Designing a minibinder against TsaE

A tyrosine on a loop, flanked by two threonines, marked the site on our target, the tRNA threonylcarbamoyladenosine biosynthesis protein TsaE from Enterococcaceae. All the structures and binding outcomes that follow came from computer prediction, with nothing measured.

The target had this sequence: MEKWLLNSAEETLAVATKIGEVLESGDCIVLTGELGAGKTTFTKGIAKGLEIERMVKSPTYTIVREYREGRLPLFHMDVYRLEEGAGELGLEEYFESEGVSIVEWGQIIRDELPEDYAELTLSYLEEQDTRSLSVASTGEQGAELAARIKAVL

We started from this 91-residue minibinder: MDEIEKLFEIMREKSDDPDFQEAVDRLERIYEENPEKKEKLLRKWEKRGKKSLSIFLYLLTKVFPEKKEEIYDLEDEHEDEFEKIAKELDQ

Computed backbone of the complex, before any changes:
Amino acid sequence: MEKWLLNSAEETLAVATKIGEVLESGDCIVLTGELGAGKTTFTKGIAKGLEIERMVKSPTYTIVREYREGRLPLFHMDVYRLEEGAGELGLEEYFESEGVSIVEWGQIIRDELPEDYAELTLSYLEEQDTRSLSVASTGEQGAELAARIKAVL
Amino acid sequence: MDEIEKLFEIMREKSDDPDFQEAVDRLERIYEENPEKKEKLLRKWEKRGKKSLSIFLYLLTKVFPEKKEEIYDLEDEHEDEFEKIAKELDQ
Repeated sequence: MEKWLLNSAEETLAVATKIGEVLESGDCIVLTGELGAGKTTFTKGIAKGLEIERMVKSPTYTIVREYREGRLPLFHMDVYRLEEGAGELGLEEYFESEGVSIVEWGQIIRDELPEDYAELTLSYLEEQDTRSLSVASTGEQGAELAARIKAVL
Repeated sequence: MDEIEKLFEIMREKSDDPDFQEAVDRLERIYEENPEKKEKLLRKWEKRGKKSLSIFLYLLTKVFPEKKEEIYDLEDEHEDEFEKIAKELDQ
């Protein structure tokens, strides 16, 4: 599997910003990675690329935070605290809307995810304070999104 | 006393932090603001087989979308207390 190295928090933010600049309406990104892998920093970069100037913060208990002041709405989801998935919470309305969804811990709600998404996996490499990024996709529109993401890496 | 009023009472009883007491008061004021929305939220809450603080706060932002920023701010300001309360509710 092809992997890209992110050698600092600054590089992680810069790469994520470039990714945010190429996102389009309806895009869904699943961010996968263990605690400390850089998911929140990555999300801040994407928000910056969407021209959202305020500090974004991962929702802890509200599950979804909406940011609508940028060039596209951003729906930042953290589903870590949902133990058995998101049934009947209506999360699909975000995926079906004209904004961009970022889902942290999406494996918890895999059955509720849309048919089309890109999955970005961040891993921490202890030896060098470095992160590894990989890009996968599901569905035809997810593959197109993944291609756009890879083009800026 | 409805189930959500009982939840607010539990939150008040499980924390000694006066700033968190004010946060619970603000959540309760949101819940009480509109009788039709209050009843809608209560029906949604009562029908949940699985209940948690996250589900409650999520539903509160969905039923009162005009209050979502206030709720996000309360979450940010009291993250440690919300975590403590969530653990207490699990027993």

That tyrosine was the target's Y61, and the binder met its neighbourhood mainly with helices 4 and 5. From helix 4, S54 and L57 lay against the target's Y61, while Y58 rested on the target's I63, V64, L89 and L91. From helix 5, E75 hydrogen-bonded to the target's backbone from T60 to T62, and E69, D76 and E79 paired with the target's R54, R65 and K57. A script chose the mutations, and each trial was built on and compared with the best design so far, which we will call the template.

We began with K67R, which was expected to make a stronger binder. Neither lysine nor arginine at this helix 5 position held a steady contact with the target, and the charge stayed the same, so the interface offered no explanation. R67 went into the template.

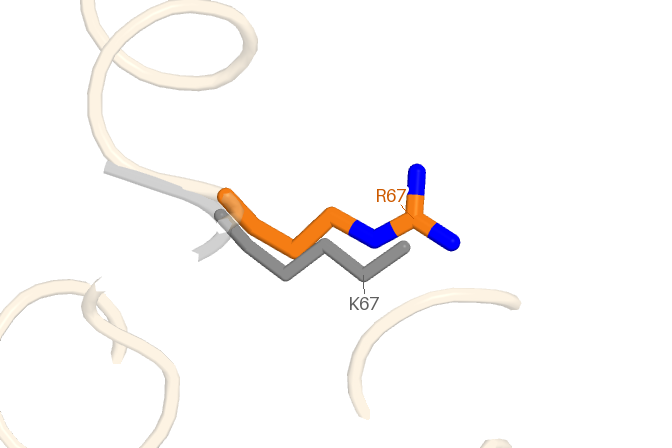
K67R, with no target residue close enough to draw; in the close-ups, old side chains are gray, new ones orange and target residues blue. Here and below, any dashes link polar atoms that lie close in one sampled model; the description keeps to bonds found in a majority of the models.

With E69F, the design was expected to be a much weaker binder. The glutamate on helix 5 had formed a salt bridge with the target's R54, and with phenylalanine there the binder could no longer be placed reliably. Putting a bulky, uncharged ring where an acid had met an arginine was the likely cause.

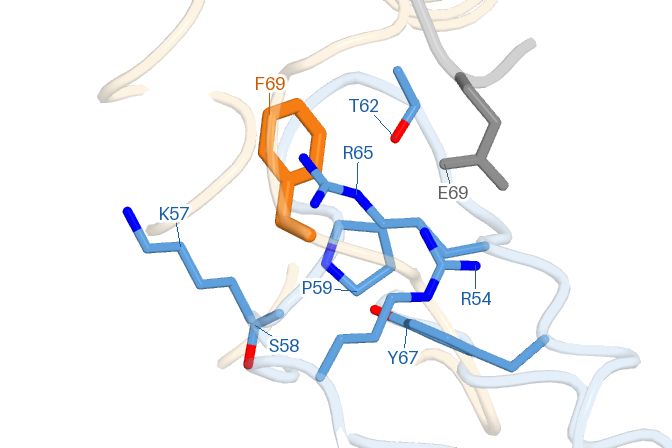
E69F, laid onto the earlier design's pose, with target residues including R54, K57 and R65.

Trial 3 combined E69D + E75Y + F82V, all on helix 5, and a far weaker binder was expected. D69 still paired with the target's R54, and V82 still touched the target's Y61. Y75 lay against the target's Y61 and T62, but had lost glutamate's hydrogen bonds to the loop and its salt bridge to the target's R65. A carboxylate can accept several hydrogen bonds at once, which a phenol does poorly. That made E75Y the main suspect, although the trial did not isolate it.

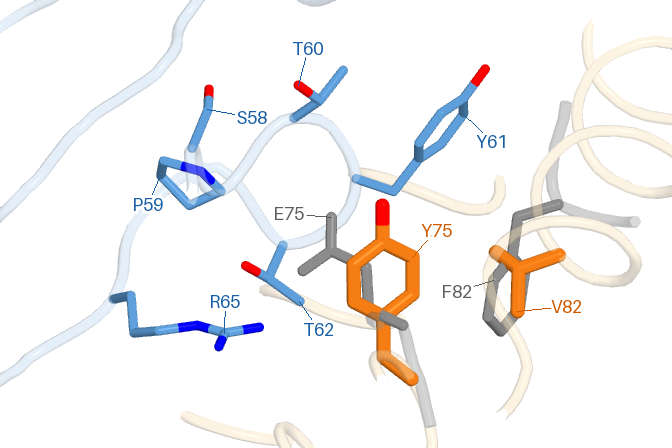
E75Y + F82V, with the target's S58 to T62 and R65.

Next came K50R + S54G + E75D, expected to bind much more weakly. In a binder loop, R50 traded a salt bridge with the target's E83 for one with the target's E84. The shorter D75 kept the loop hydrogen bonds and the bridge to the target's R65, but left the target's P59. G54 only grazed the target's Y61 and I63, where serine had packed against both and bonded to the Y61 backbone. Glycine also tends to loosen helices, so it may have contributed, but the blame could not be divided.

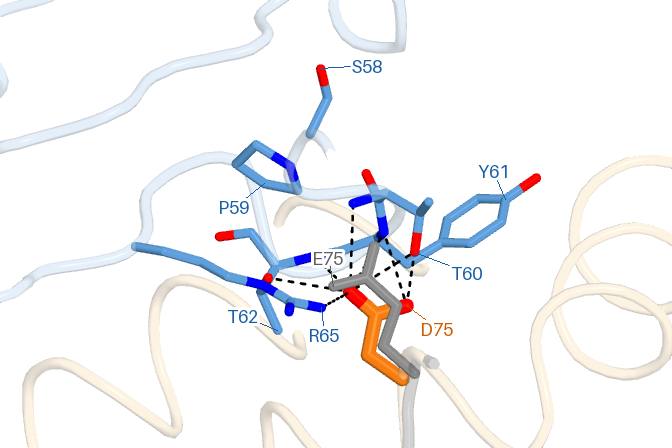
E75D, with the target's S58 to T62 and R65.

L53I + L57P + Y58K, all on helix 4, was expected to be a much weaker binder, and no dependable complex emerged. L53 had scarcely reached the target, but L57 had rested on the target's Y61 and T62, and Y58 had covered the hydrophobic patch formed by the target's I63, V64, L89 and L91. A proline could have kinked the helix, and a lysine would have brought a charge to that oily surface.

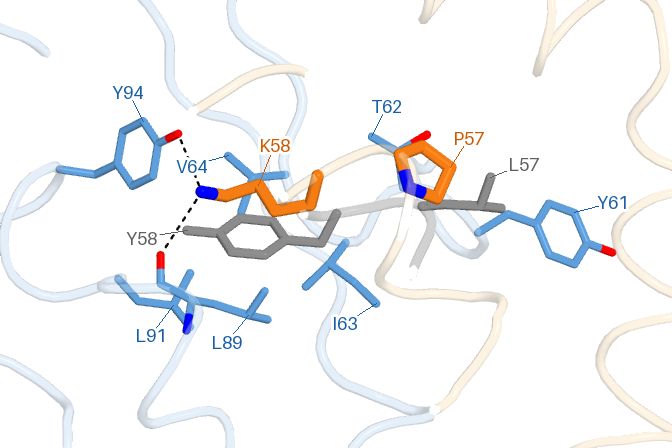
L57P + Y58K, with the target's Y61 to V64, L89, L91 and Y94.

For K14L + W45Y + I85V, the expectation was a stronger binder. These positions, on helices 1, 3 and 5, had no lasting target contact before or after. Elsewhere, the backbone of the binder's K50 gained a hydrogen bond to the target's E84, and the binder's I55 settled against the target's L89. Perhaps the helices had adjusted their fit, but no single mutation could be credited. All three joined R67 in the template.

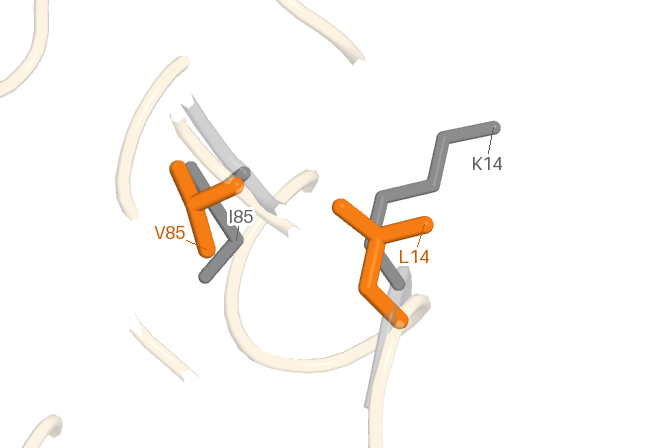
K14L + I85V, with no target residue near enough to be drawn.

In trial 7, Y58V was expected to weaken binding greatly. Valine still touched the target's I63 and L89, but no longer reached V64 or L91 and had no hydroxyl to bond with the target's L89 backbone. The binder's K62 also lost its hydrogen bond to the target's Y94. New contacts nearby did not compensate, suggesting that a small hydrophobic side chain was not enough for this patch.

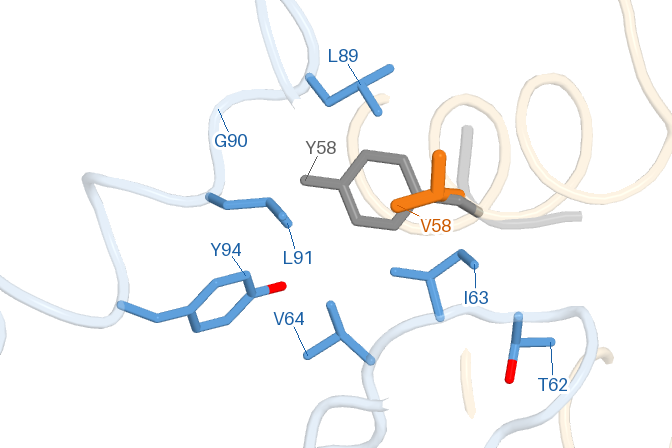
Y58V, with the target's I63, V64, L89, L91 and Y94.

A much weaker binder was also expected from R48K + Y58W + A86Y. W58 kept the tyrosine's contacts and added the target's Y94, while Y86 on helix 5 touched the target's R81 as well as Y61. In the binder's loop, however, R48 had bonded to the backbone of the target's G85 and G87 and lain against L89, whereas lysine only brushed that stretch. The binder's K62 again lost the target's Y94, and the contacts gained in trial 6 disappeared. The larger rings may have disturbed the fit, though neither was tested alone.

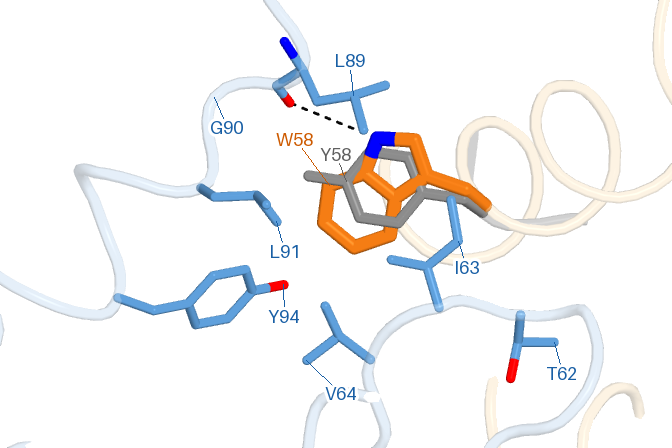
Y58W, with the target's I63, V64, L89, L91 and Y94.

E83Y, on the binder's helix 5, left the expected binding about the same, and the template stayed. The glutamate had barely reached the target's Y61, and tyrosine merely skimmed the target's Y61 and R81. This position seemed too peripheral for a ring to add much.

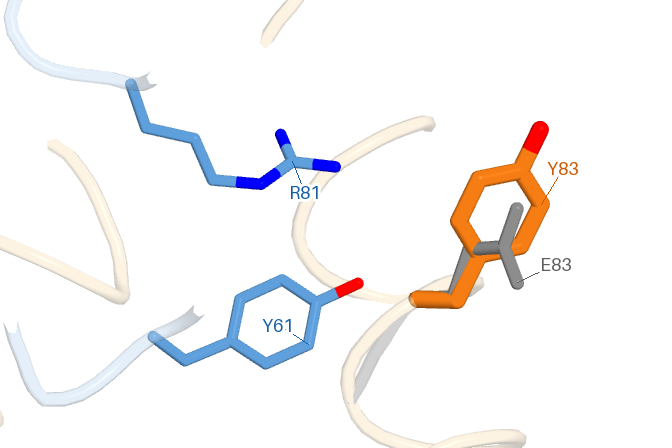
The binder's E83Y, with the target's Y61 and R81.

Trial 10, L57I + Y72F + D76E, was expected to be a far weaker binder. I57 lost leucine's hold on the target's Y61 and T62, perhaps because it branches closer to the backbone. On helix 5, F72 still lay against the target's R65, but the hydrogen bonds to R65 and to the target's E66 backbone were gone. E76 kept its bridge to the target's R65 and added one to K57. Meanwhile the binder's E75 slipped from the target's P59 and T60, and K62 from the target's Y94. Three conservative-looking mutations had together loosened several parts of the interface.

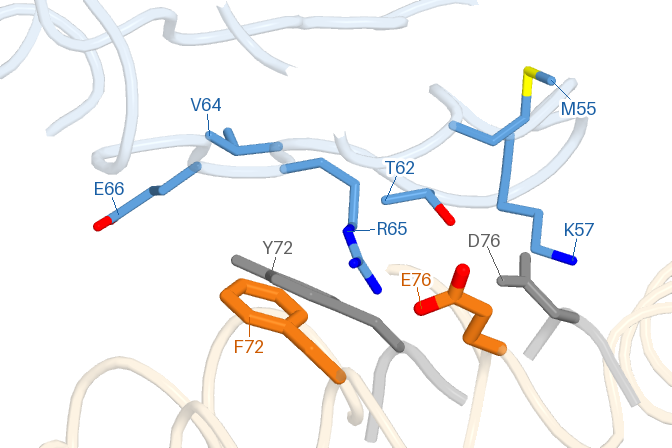
Y72F + D76E, with target residues including K57, R65 and E66.

E69D on its own was expected to be neither a stronger nor a weaker binder, and was not kept. Aspartate preserved the salt bridge to the target's R54, and the binder's K68 no longer sat near the like-charged R68 of the target. Set beside E69F, this suggested that the negative charge mattered more than the length. It also pointed suspicion in trial 3 toward the other two mutations.

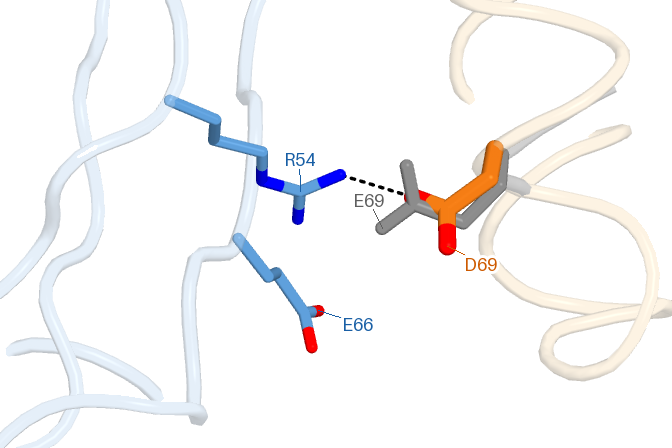
E69D, with the target's R54 and E66.

Little change in binding was expected from P35E + R48Q + L89V. The binder's positions 35 and 89, on helices 3 and 5, had no steady target contact either way. Q48 gave up arginine's bonds to the backbone of the target's G85 and G87 and only grazed the target's E88 and L89. Those bonds appeared dispensable, at least in this combination. The template was unchanged.

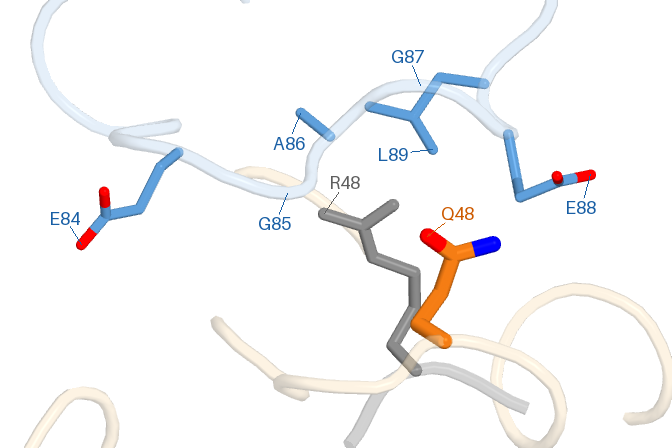
R48Q, with the target's E84 to L89.

Trial 13 tried Y58N, which was expected to make a much weaker binder. Asparagine found a hydrogen bond to the target's T62 backbone and still touched the target's L89, but abandoned I63, V64 and L91. The binder's R48 also shifted from the target's G85 and G87 to E88. A new polar bond apparently could not replace the broad cover of the ring.

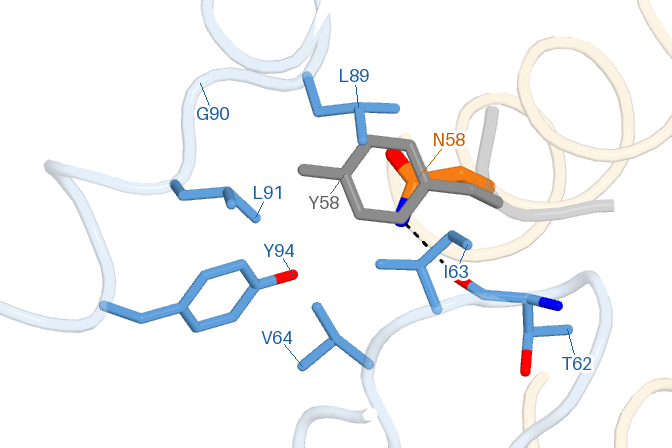
Y58N, with the target's T62 to V64, L89 and L91.

E22K + R48Q + D73E was expected to bind about as well as the template, which we retained. The binder's positions 22 and 73, on helices 2 and 5, made no persistent target contact, and Q48 again only brushed the target's glycine-rich loop. Both contacts gained in trial 6 vanished at no clear cost, which cast doubt on them as the reason for that earlier improvement.

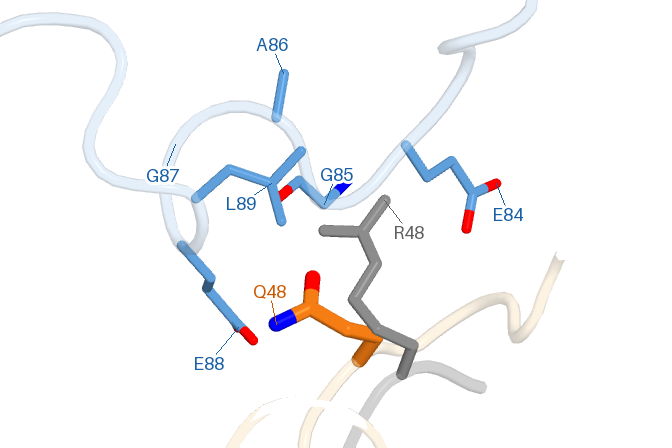
R48Q, with the target's loop from E84 to L89.

With L57Y + Y72A + E83V came the expectation of a far weaker binder, and no trustworthy placement on the target. The binder's E83 had been marginal, but L57 had fitted against the target's Y61 and T62, and Y72 had engaged the target's R65 and E66. Tyrosine may have crowded the first site, while alanine had neither ring nor hydroxyl to offer the second.

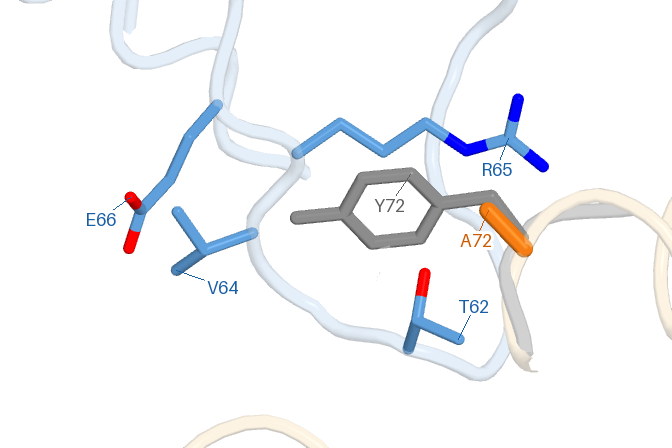
Y72A, laid onto the earlier design's pose, with the target's T62, V64, R65 and E66.

The binder's E83Q made no real difference to the expected binding and was set aside. Like glutamate, glutamine hardly reached the target's Y61, so the charge here seemed to matter little.

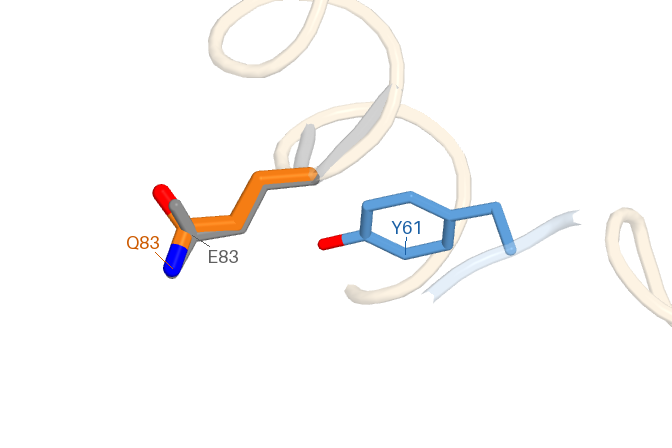
The binder's E83Q, with the target's Y61.

Y58D was expected to be a much weaker binder. Of the hydrophobic patch, aspartate touched only the target's L89, and the binder's R48 lost its bonds to the target's G85 and G87. As with valine and asparagine, the likely problem was a short side chain leaving the patch uncovered, here with a charge beside it.

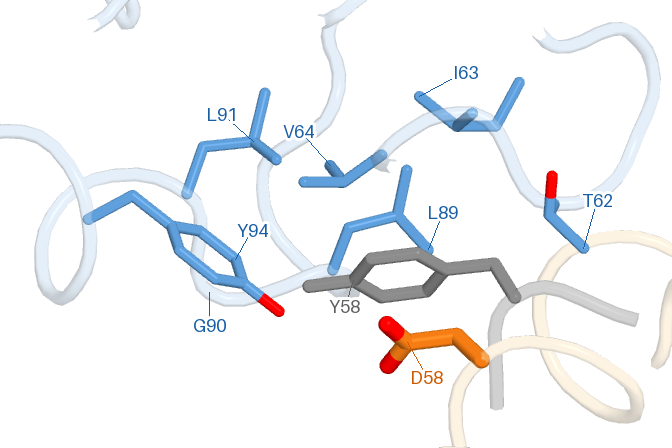
Y58D, with the target's I63, V64, L89, L91 and Y94.

The best design overall was therefore the template from trial 6, carrying K14L + W45Y + K67R + I85V. It was expected to be a stronger binder than the start, and its interface was predicted with confidence.

Its sequence was: MDEIEKLFEIMRELSDDPDFQEAVDRLERIYEENPEKKEKLLRKYEKRGKKSLSIFLYLLTKVFPERKEEIYDLEDEHEDEFEKVAKELDQ

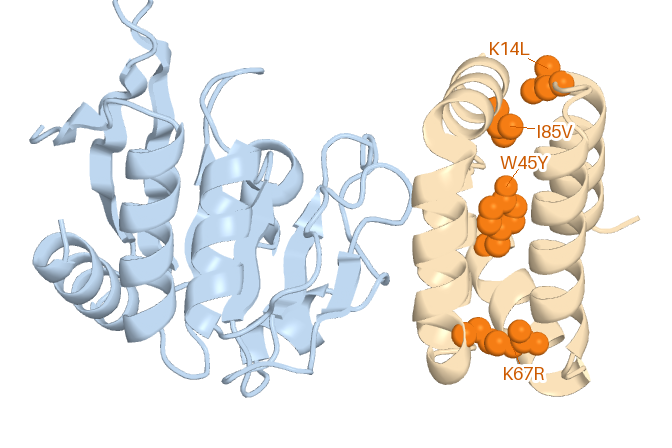
The whole final complex, with the target pale blue, the binder pale orange and the side chains that differ from the start as orange spheres.

So what did this target want? The predictions favored, most clearly, tyrosine at binder position 58, spanning the target's I63, V64, L89 and L91 and bonding to the L89 backbone. They also favored an acid at binder position 69, glutamate or aspartate, facing the target's R54. On evidence from combined mutations only, they favored keeping the binder's E75 on the target's T60 to T62 backbone and R65, its S54 and L57 against the target's Y61, and its Y72 along the target's R65 and E66. The binder's K62, paired with the target's E93 and Y94, and its acids D76 and E79, paired with the target's R65 and K57, belonged to the same interface, though their individual worth was untested.

The predictions argued against short side chains at binder position 58 and phenylalanine at 69, and, less directly, against glycine or proline in helix 4. Binder positions 48 and 83 tolerated some substitution without gain. The predicted improvements all came from positions with no steady target contact, so the favored approach was to preserve the central contacts and explore the scaffold behind them.